# Mutations in a minibinder against an ImmA/IrrE family metallo-endopeptidase

The target was an ImmA/IrrE family metallo-endopeptidase from the Terrabacteria group.

Target sequence: MFGIVLQPASILEHMFDVEDFACSLGIKVVESSKARFGYFCRDTGTIVVPTGVPARLRRSMIAHELGHAVYGHTVSDAKSERQADEYAARLLITEKEYRRAETMFGQDVDTLAYELNVTPSLIIAWREQFSETRCQ

Starting binder: QKGRYKEIIKKMSPEEAIEKVAEKLEQLDRAIEILLEGAPENPEELIQIISKLIENFNEFVEEVKEVLQ

Predicted structure:
Amino acid sequence: MFGIVLQPASILEHMFDVEDFACSLGIKVVESSKARFGYFCRDTGTIVVPTGVPARLRRSMIAHELGHAVYGHTVSDAKSERQADEYAARLLITEKEYRRAETMFGQDVDTLAYELNVTPSLIIAWREQFSETRCQ
Amino acid sequence: QKGRYKEIIKKMSPEEAIEKVAEKLEQLDRAIEILLEGAPENPEELIQIISKLIENFNEFVEEVKEVLQ
């Protein structure tokens, strides 16, 4: 019954609220005109994002920094950056949402990023984790 | 952070508030699943994170109950 009665605008109603999620963990989100990229300051429990970035980028930045926070990353290396991207992609994009978007709009990364309201890097991260391309 | 949802909930219809409870429960379930699949190294920190998420959800539900009565 539930799956049959989905409304055309249901995608927007299921969008994950990253700022509320940060707040539930005691993490503040602030904007800074001096920041050139997002970062997490563990000493203050604060995610800092640049002012003036598009909502899609801001949302993706916050989710990425939440990955650093929940996994306790203390350095920014290739491994921790990949883990944070994978966390953000999974947090913001369910498999159902991804498959529906792919069916409706095709497989172009930039198109999917626009339709799923994330950055292209999170689409790439989503695909790599679920496709198991890491098998050598 | 007690009481942080009441002003937002007061702007919602009862149907919107109930829908939001269901949405937050789904988000909580997914957030915990993703966290566990990432294999965090410290179980005590993991339990504390999960506890904070659950506590926040319960606080939201309590505030909805107070506004809707």

All structures and changes in binding were computed predictions, and none was checked by experiment.

## 1. R4I, I34L, L35K and E37D

In the starting binder, the first parent, R4 (helix 1) and E37 (helix 2) formed salt bridges with target D20 and R90, respectively. I34 lay against target Y87 and R90, and L35 against V70 and Y71. Predicted binding after R4I, I34L, L35K and E37D deteriorated sharply. No reliable complex emerged; losing a bridge and adding charge at a hydrophobic contact may both have contributed.

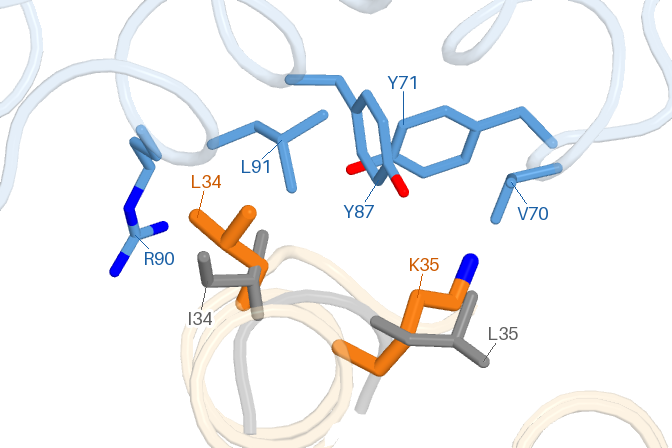
I34L and L35K near target V70, Y71, Y87 and R90, with old side chains gray, new ones orange and target residues blue. These views use one predicted model apiece and draw its polar contacts as dashes; only those that persist from model to model count as bonds in the text.

## 2. N56D

Binder N56, in helix 3, rested against target S24. With N56D in the sequence, predicted affinity was higher, and this variant became the parent. Aspartate added a hydrogen bond to S24, probably because a carboxylate accepts one more strongly than an amide. Binder Q27 also gained one to the target M15 backbone.

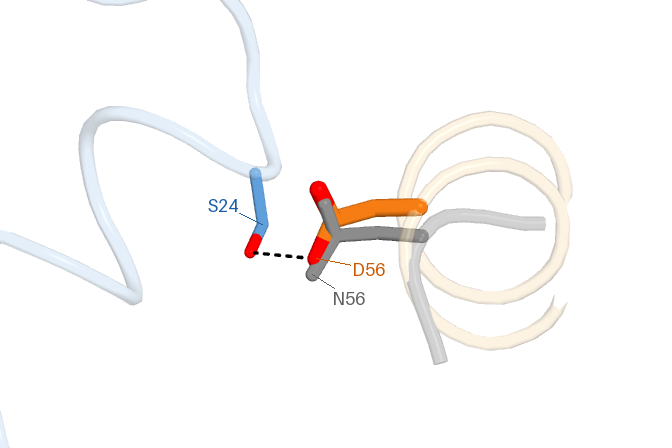
N56D beside target S24.

## 3. K65V

Binder K65, in helix 3, had no lasting target contact. K65V was flagged as a predicted affinity loss and was dropped. Valine made no steady contact either, yet hydrogen bonds from binder Q27 to target M15, and from the binder I34 and L35 backbones to target Y71, disappeared. Valine's low helix propensity may have acted indirectly.

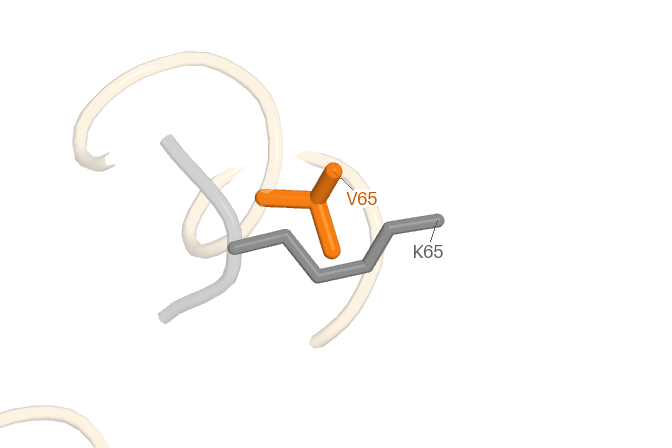
K65V, with no target residue close enough to draw.

## 4. L35A and G38K

Binder L35 contacted target V70 and Y71, while the backbone of loop residue G38 hydrogen-bonded to target Q83. Modelled binding after L35A and G38K deteriorated greatly, leaving no dependable pose. Reduced hydrophobic bulk or altered loop geometry could have been responsible.

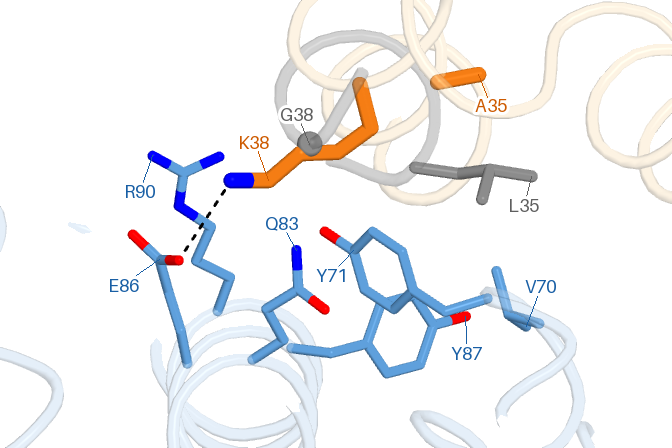
G38K and L35A near target V70, Y71, Q83 and E86.

## 5. I34D and K52M

Binder I34 packed against target Y87, R90 and L91, and K52, in helix 3, against target L25. Once I34D and K52M were introduced, expected affinity was far lower. The binder could not be placed reliably. Burying a carboxylate in a largely nonpolar patch was a plausible cost, although neither mutation was isolated.

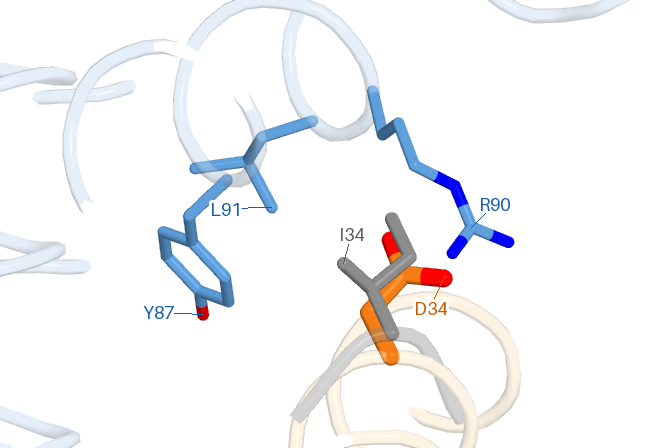
I34D, superimposed on the parent's pose, with target Y87, R90 and L91.

## 6. Q27M

Binder Q27, in helix 2, touched target F16 and hydrogen-bonded to the M15 backbone. The prediction flagged a large affinity loss for Q27M. Methionine reached target F16 and F21, but the M15 bond vanished, as did the backbone bond from binder L35 to target Y71. In this parent, added packing apparently did not compensate.

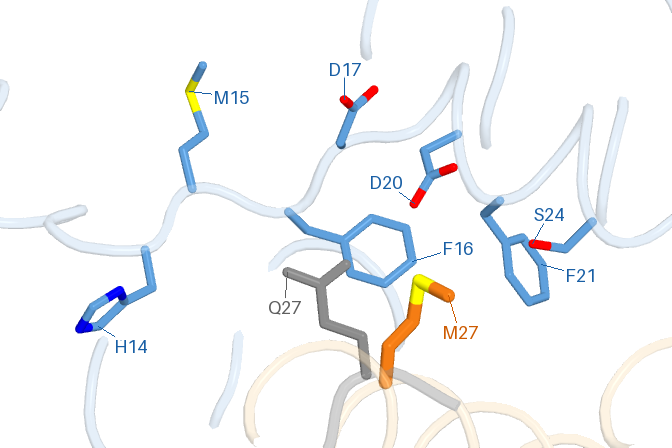
Q27M among target M15, F16, D20 and F21.

## 7. K24R

Binder K24, in helix 2, formed a salt bridge with target D20. Computed binding after K24R deteriorated severely, and no trustworthy complex was obtained. Since the charge was preserved, arginine's longer reach and broader tip may have fitted poorly.

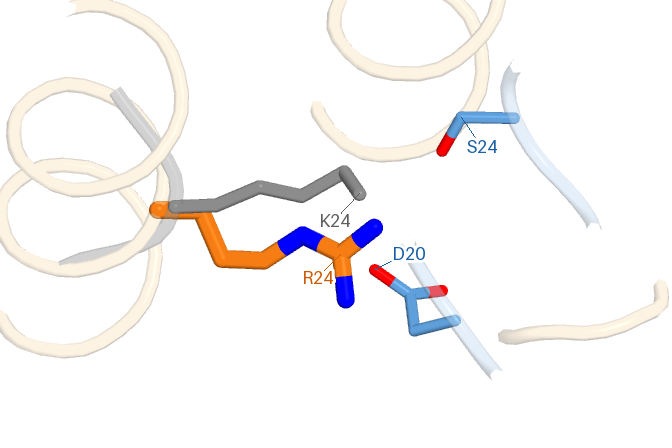
K24R, overlaid on the parent's pose, with target D20 and S24.

## 8. K24L

K24L replaced the same binder lysine that paired with target D20. With leucine present, predicted affinity was much lower. The pose was uncertain, but leucine cannot form a salt bridge. Together, the two substitutions suggested that both charge and shape mattered.

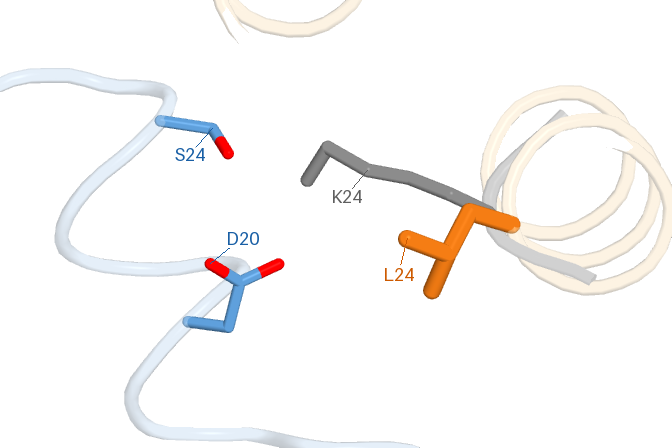
K24L, overlaid on the parent's pose, beside target D20 and S24.

## 9. L35V

Binder L35 sat against target V70 and Y71, its backbone hydrogen-bonded to Y71. L35V was flagged for a steep fall in predicted affinity and gave no convincing complex. Shorter, β-branched valine probably filled this site less well than leucine and may have strained the end of helix 2.

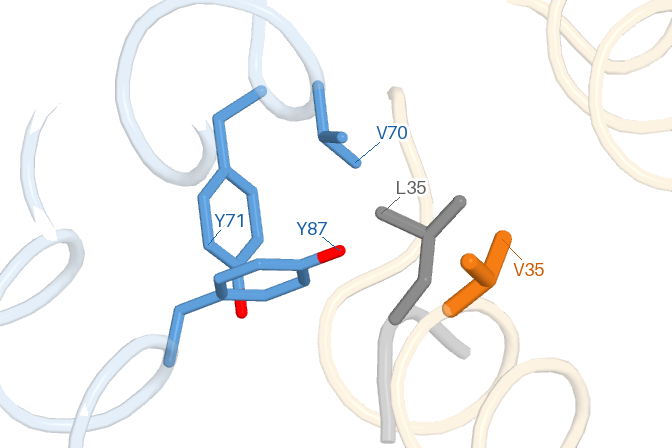
L35V facing target V70, Y71 and Y87.

## 10. R4K and G38D

Binder R4 bridged to target D20 and touched C23; the binder G38 backbone bonded to target Q83. Predicted binding after R4K and G38D improved, and both joined N56D in the parent.

K4 exchanged the bridge for a hydrogen bond to the target C23 backbone. The D38 backbone bonded to target Y71, although its carboxylate lay near target E86, a like charge. Binder L35 gained packing against target Y87, while the bonds from binder Q27 to target M15 and from binder I34 and L35 to target Y71 were lost. The end of helix 2 may have seated better, but neither mutation could be credited alone.

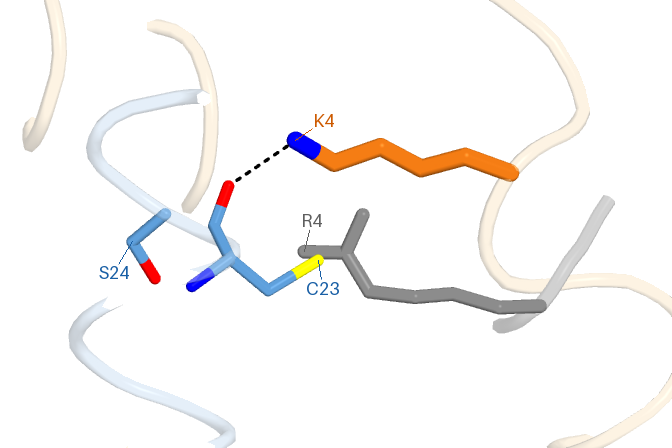
R4K near target C23 and S24, with the old binder superimposed on the new pose.

## 11. Q27M and L36I

Binder Q27 now touched target F16 and bonded to the D17 backbone; L36, also in helix 2, lacked a steady partner. With Q27M and L36I, computed affinity was lower. Methionine contacted target F16, D20 and F21, binder K20 gained a bridge to target D20, and binder D38 gained a hydrogen bond to target Y71. The lost D17 bond or the β-branched isoleucine may have outweighed these gains.

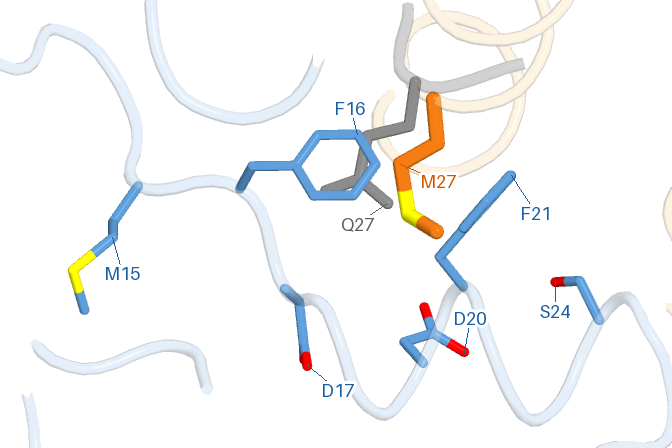
Q27M near target F16, D17, D20 and F21.

## 12. K4L, E16I, A31W and E45I

Binder K4 contacted target C23, and A31, in helix 2, met target F21. Binder E45 grazed target Y71 and G72, while E16 had no stable contact. K4L, E16I, A31W and E45I were flagged as a major predicted loss. No reliable pose emerged; tryptophan crowding a site that accommodated alanine was one possible cause.

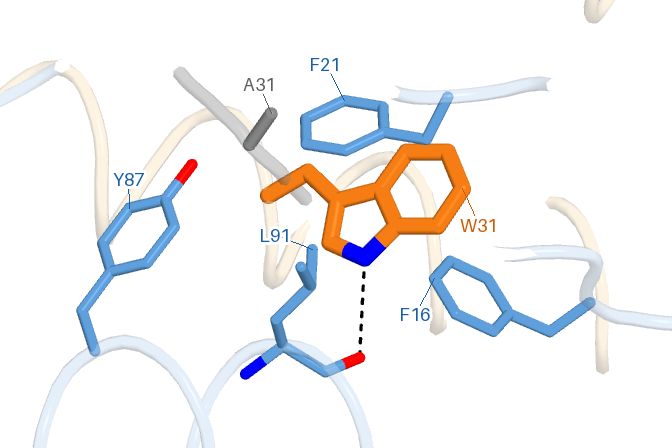
A31W among target F16, F21, Y87 and L91.

## 13. L35H

Binder L35 packed against target V70, Y71 and Y87. Modelled binding after L35H deteriorated. Histidine still touched V70 and Y87 and hydrogen-bonded to Y87, but both it and binder P40 lost their packing against Y71. Binder Q27 also lost its bond to target D17. The new polar contact seemed a poor substitute for leucine's hydrophobic fit.

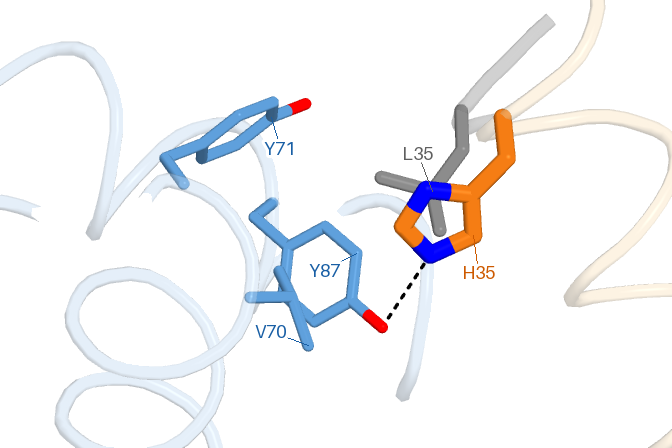
L35H beside target V70, Y71 and Y87.

## 14. I49T

Binder I49, in helix 3, leaned against target V70. With I49T in place, predicted affinity was essentially unchanged, and the parent was retained. Threonine kept the contact, suggesting that a smaller β-branched side chain sufficed.

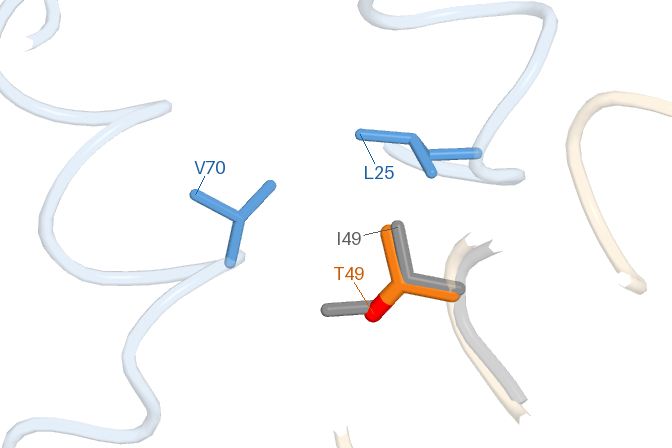
I49T near target L25 and V70.

## 15. I8H

Binder I8, in helix 1, made no persistent target contact. I8H was flagged as roughly neutral for predicted affinity and was not kept. Binder I49 gained contact with target L25, but histidine found no steady partner, consistent with a peripheral position.

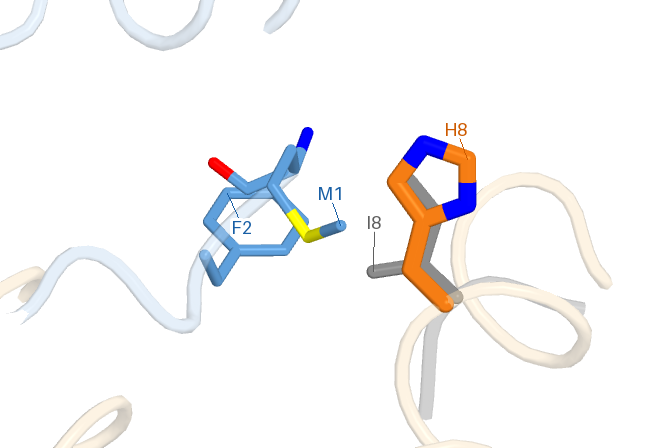
I8H with target M1 and F2.

## 16. K20H, E23M, K52V and L53W

In binder helix 2, K20 bridged to target D17 and E23 brushed target H14. In helix 3, K52 skimmed target S24 and L25, and L53 lay against target F21 and L25. Predicted binding after K20H, E23M, K52V and L53W deteriorated markedly, without a dependable complex. An oversized residue at 53 or the loss of charge at 20 may have contributed.

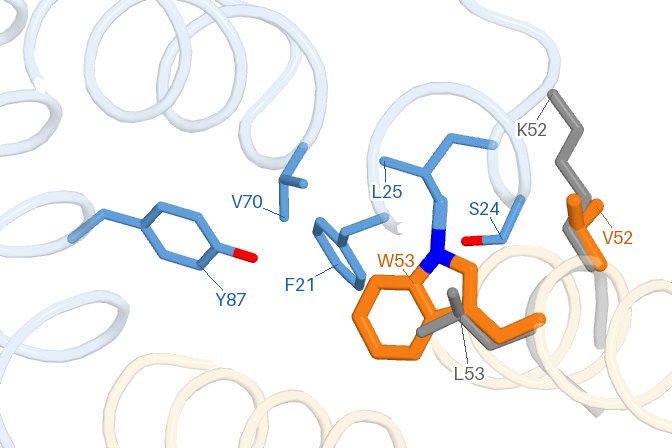
L53W and K52V near target F21, S24, L25 and V70.

## 17. E16F, E19A, Q27L and R30V

In binder helix 2, Q27 and R30 hydrogen-bonded to the backbones of target D17 and L91, respectively; E16 and E19 had no steady partners. With E16F, E19A, Q27L and R30V, expected affinity was far lower. The pose was unresolved, but nonpolar side chains at 27 and 30 could not have supplied those bonds, a possible cause.

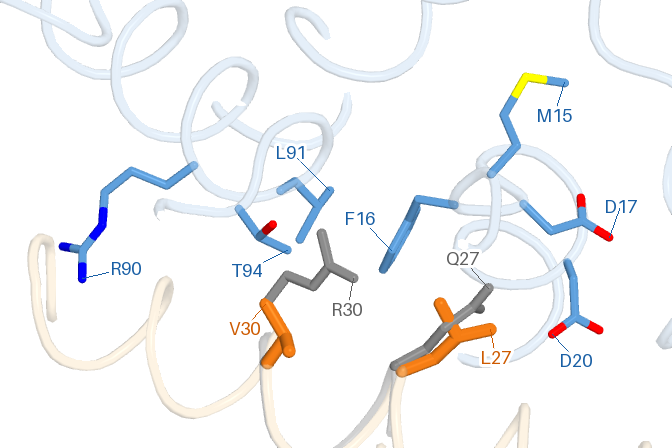
Q27L and R30V, laid over the parent's pose, with target F16, D17, L91 and T94.

## 18. E23R, A31R, I34T and E37N

Binder E23 grazed target H14, A31 met target F21, I34 covered target Y87, R90 and L91, and E37 bridged to target R90. E23R, A31R, I34T and E37N were flagged for a large predicted affinity loss. No credible complex resulted, perhaps because the hydrophobic face of helix 2 became polar while an acidic partner for R90 was removed.

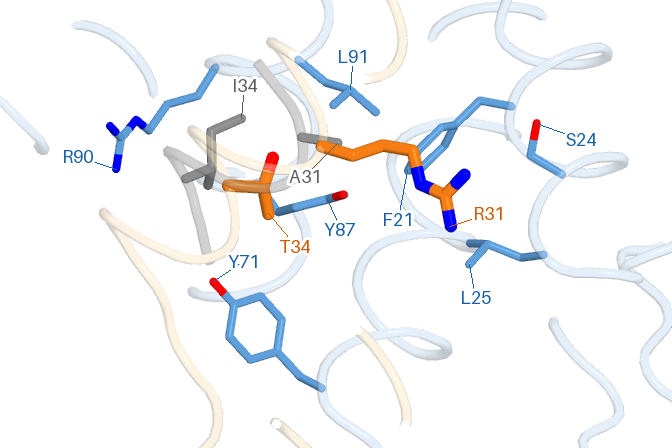
I34T and A31R, superimposed on the parent's pose, with target F21, Y87, R90 and L91.

## 19. Q27M, A39P, I49T and E59Q

Binder Q27 contacted target F16 and D17, loop residue A39 brushed target Y71, and I49 touched target V70; E59, in helix 3, had no lasting contact. Computed binding after Q27M, A39P, I49T and E59Q improved, and all four were kept.

M27 spanned target F16, D20 and F21, P39 grazed target Y71 and Q83, T49 retained target V70, and Q59 still lacked a steady partner. Binder K20 gained a bridge to target D20, and binder E45 met target G72. Proline may have stiffened the loop, but no mutation could be singled out. Methionine had made the same contacts in variant 11, so those alone did not explain the gain.

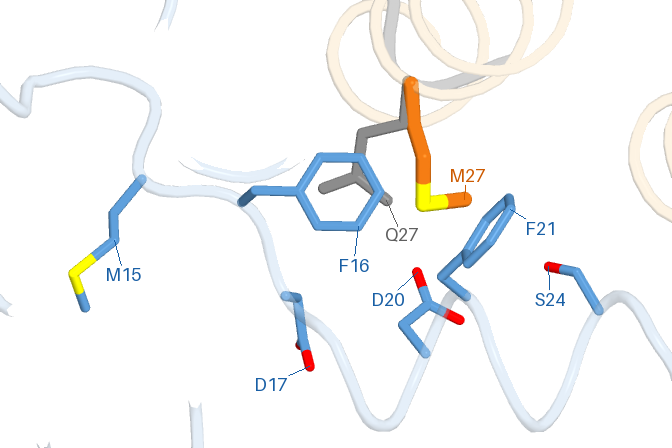
Q27M beside target F16, D17, D20 and F21.

## The best design and what the predictions favored

Variant 19 was the best design, with predicted binding far better than at the start. It carried R4K, Q27M, G38D, A39P, I49T, N56D and E59Q.

Final binder: QKGKYKEIIKKMSPEEAIEKVAEKLEMLDRAIEILLEDPPENPEELIQTISKLIEDFNQFVEEVKEVLQ

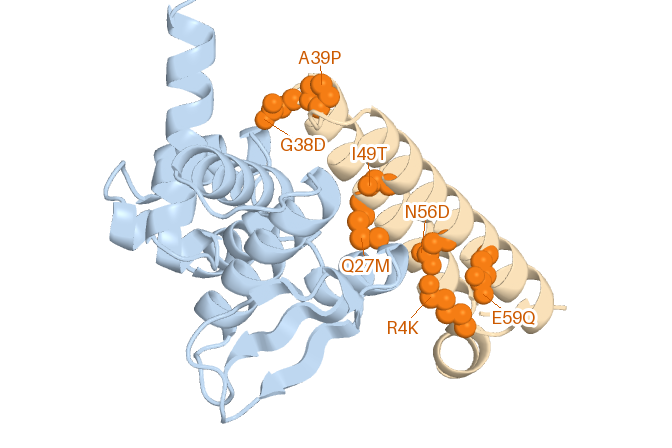
The final complex, with the target pale blue, the binder pale orange and side chains that differ from the start as orange spheres.

The predictions favored a closely fitted hydrophobic face on the binder: small A31 against target F21, I34 against target Y87, R90 and L91, L35 against target V70, Y71 and Y87, and L53 against target F21 and L25. Around it, they favored lysine at binder position 24 for target D20 and aspartate at 56 for target S24. Binder K20, R30 and E37 supplied further polar links to target D20, the L91 backbone and R90, respectively. Single mutations supported the choices at 24, 35 and 56; the others rested on contacts and combined changes.

Binder positions 8 and 49 tolerated histidine and threonine, respectively, whereas methionine at 27 was favored only as part of one combination. The predictions argued against replacing K24 or L35, even conservatively, and against valine at 65. More tentatively, they disfavored bulky residues at 31 or 53 and polar ones at 34.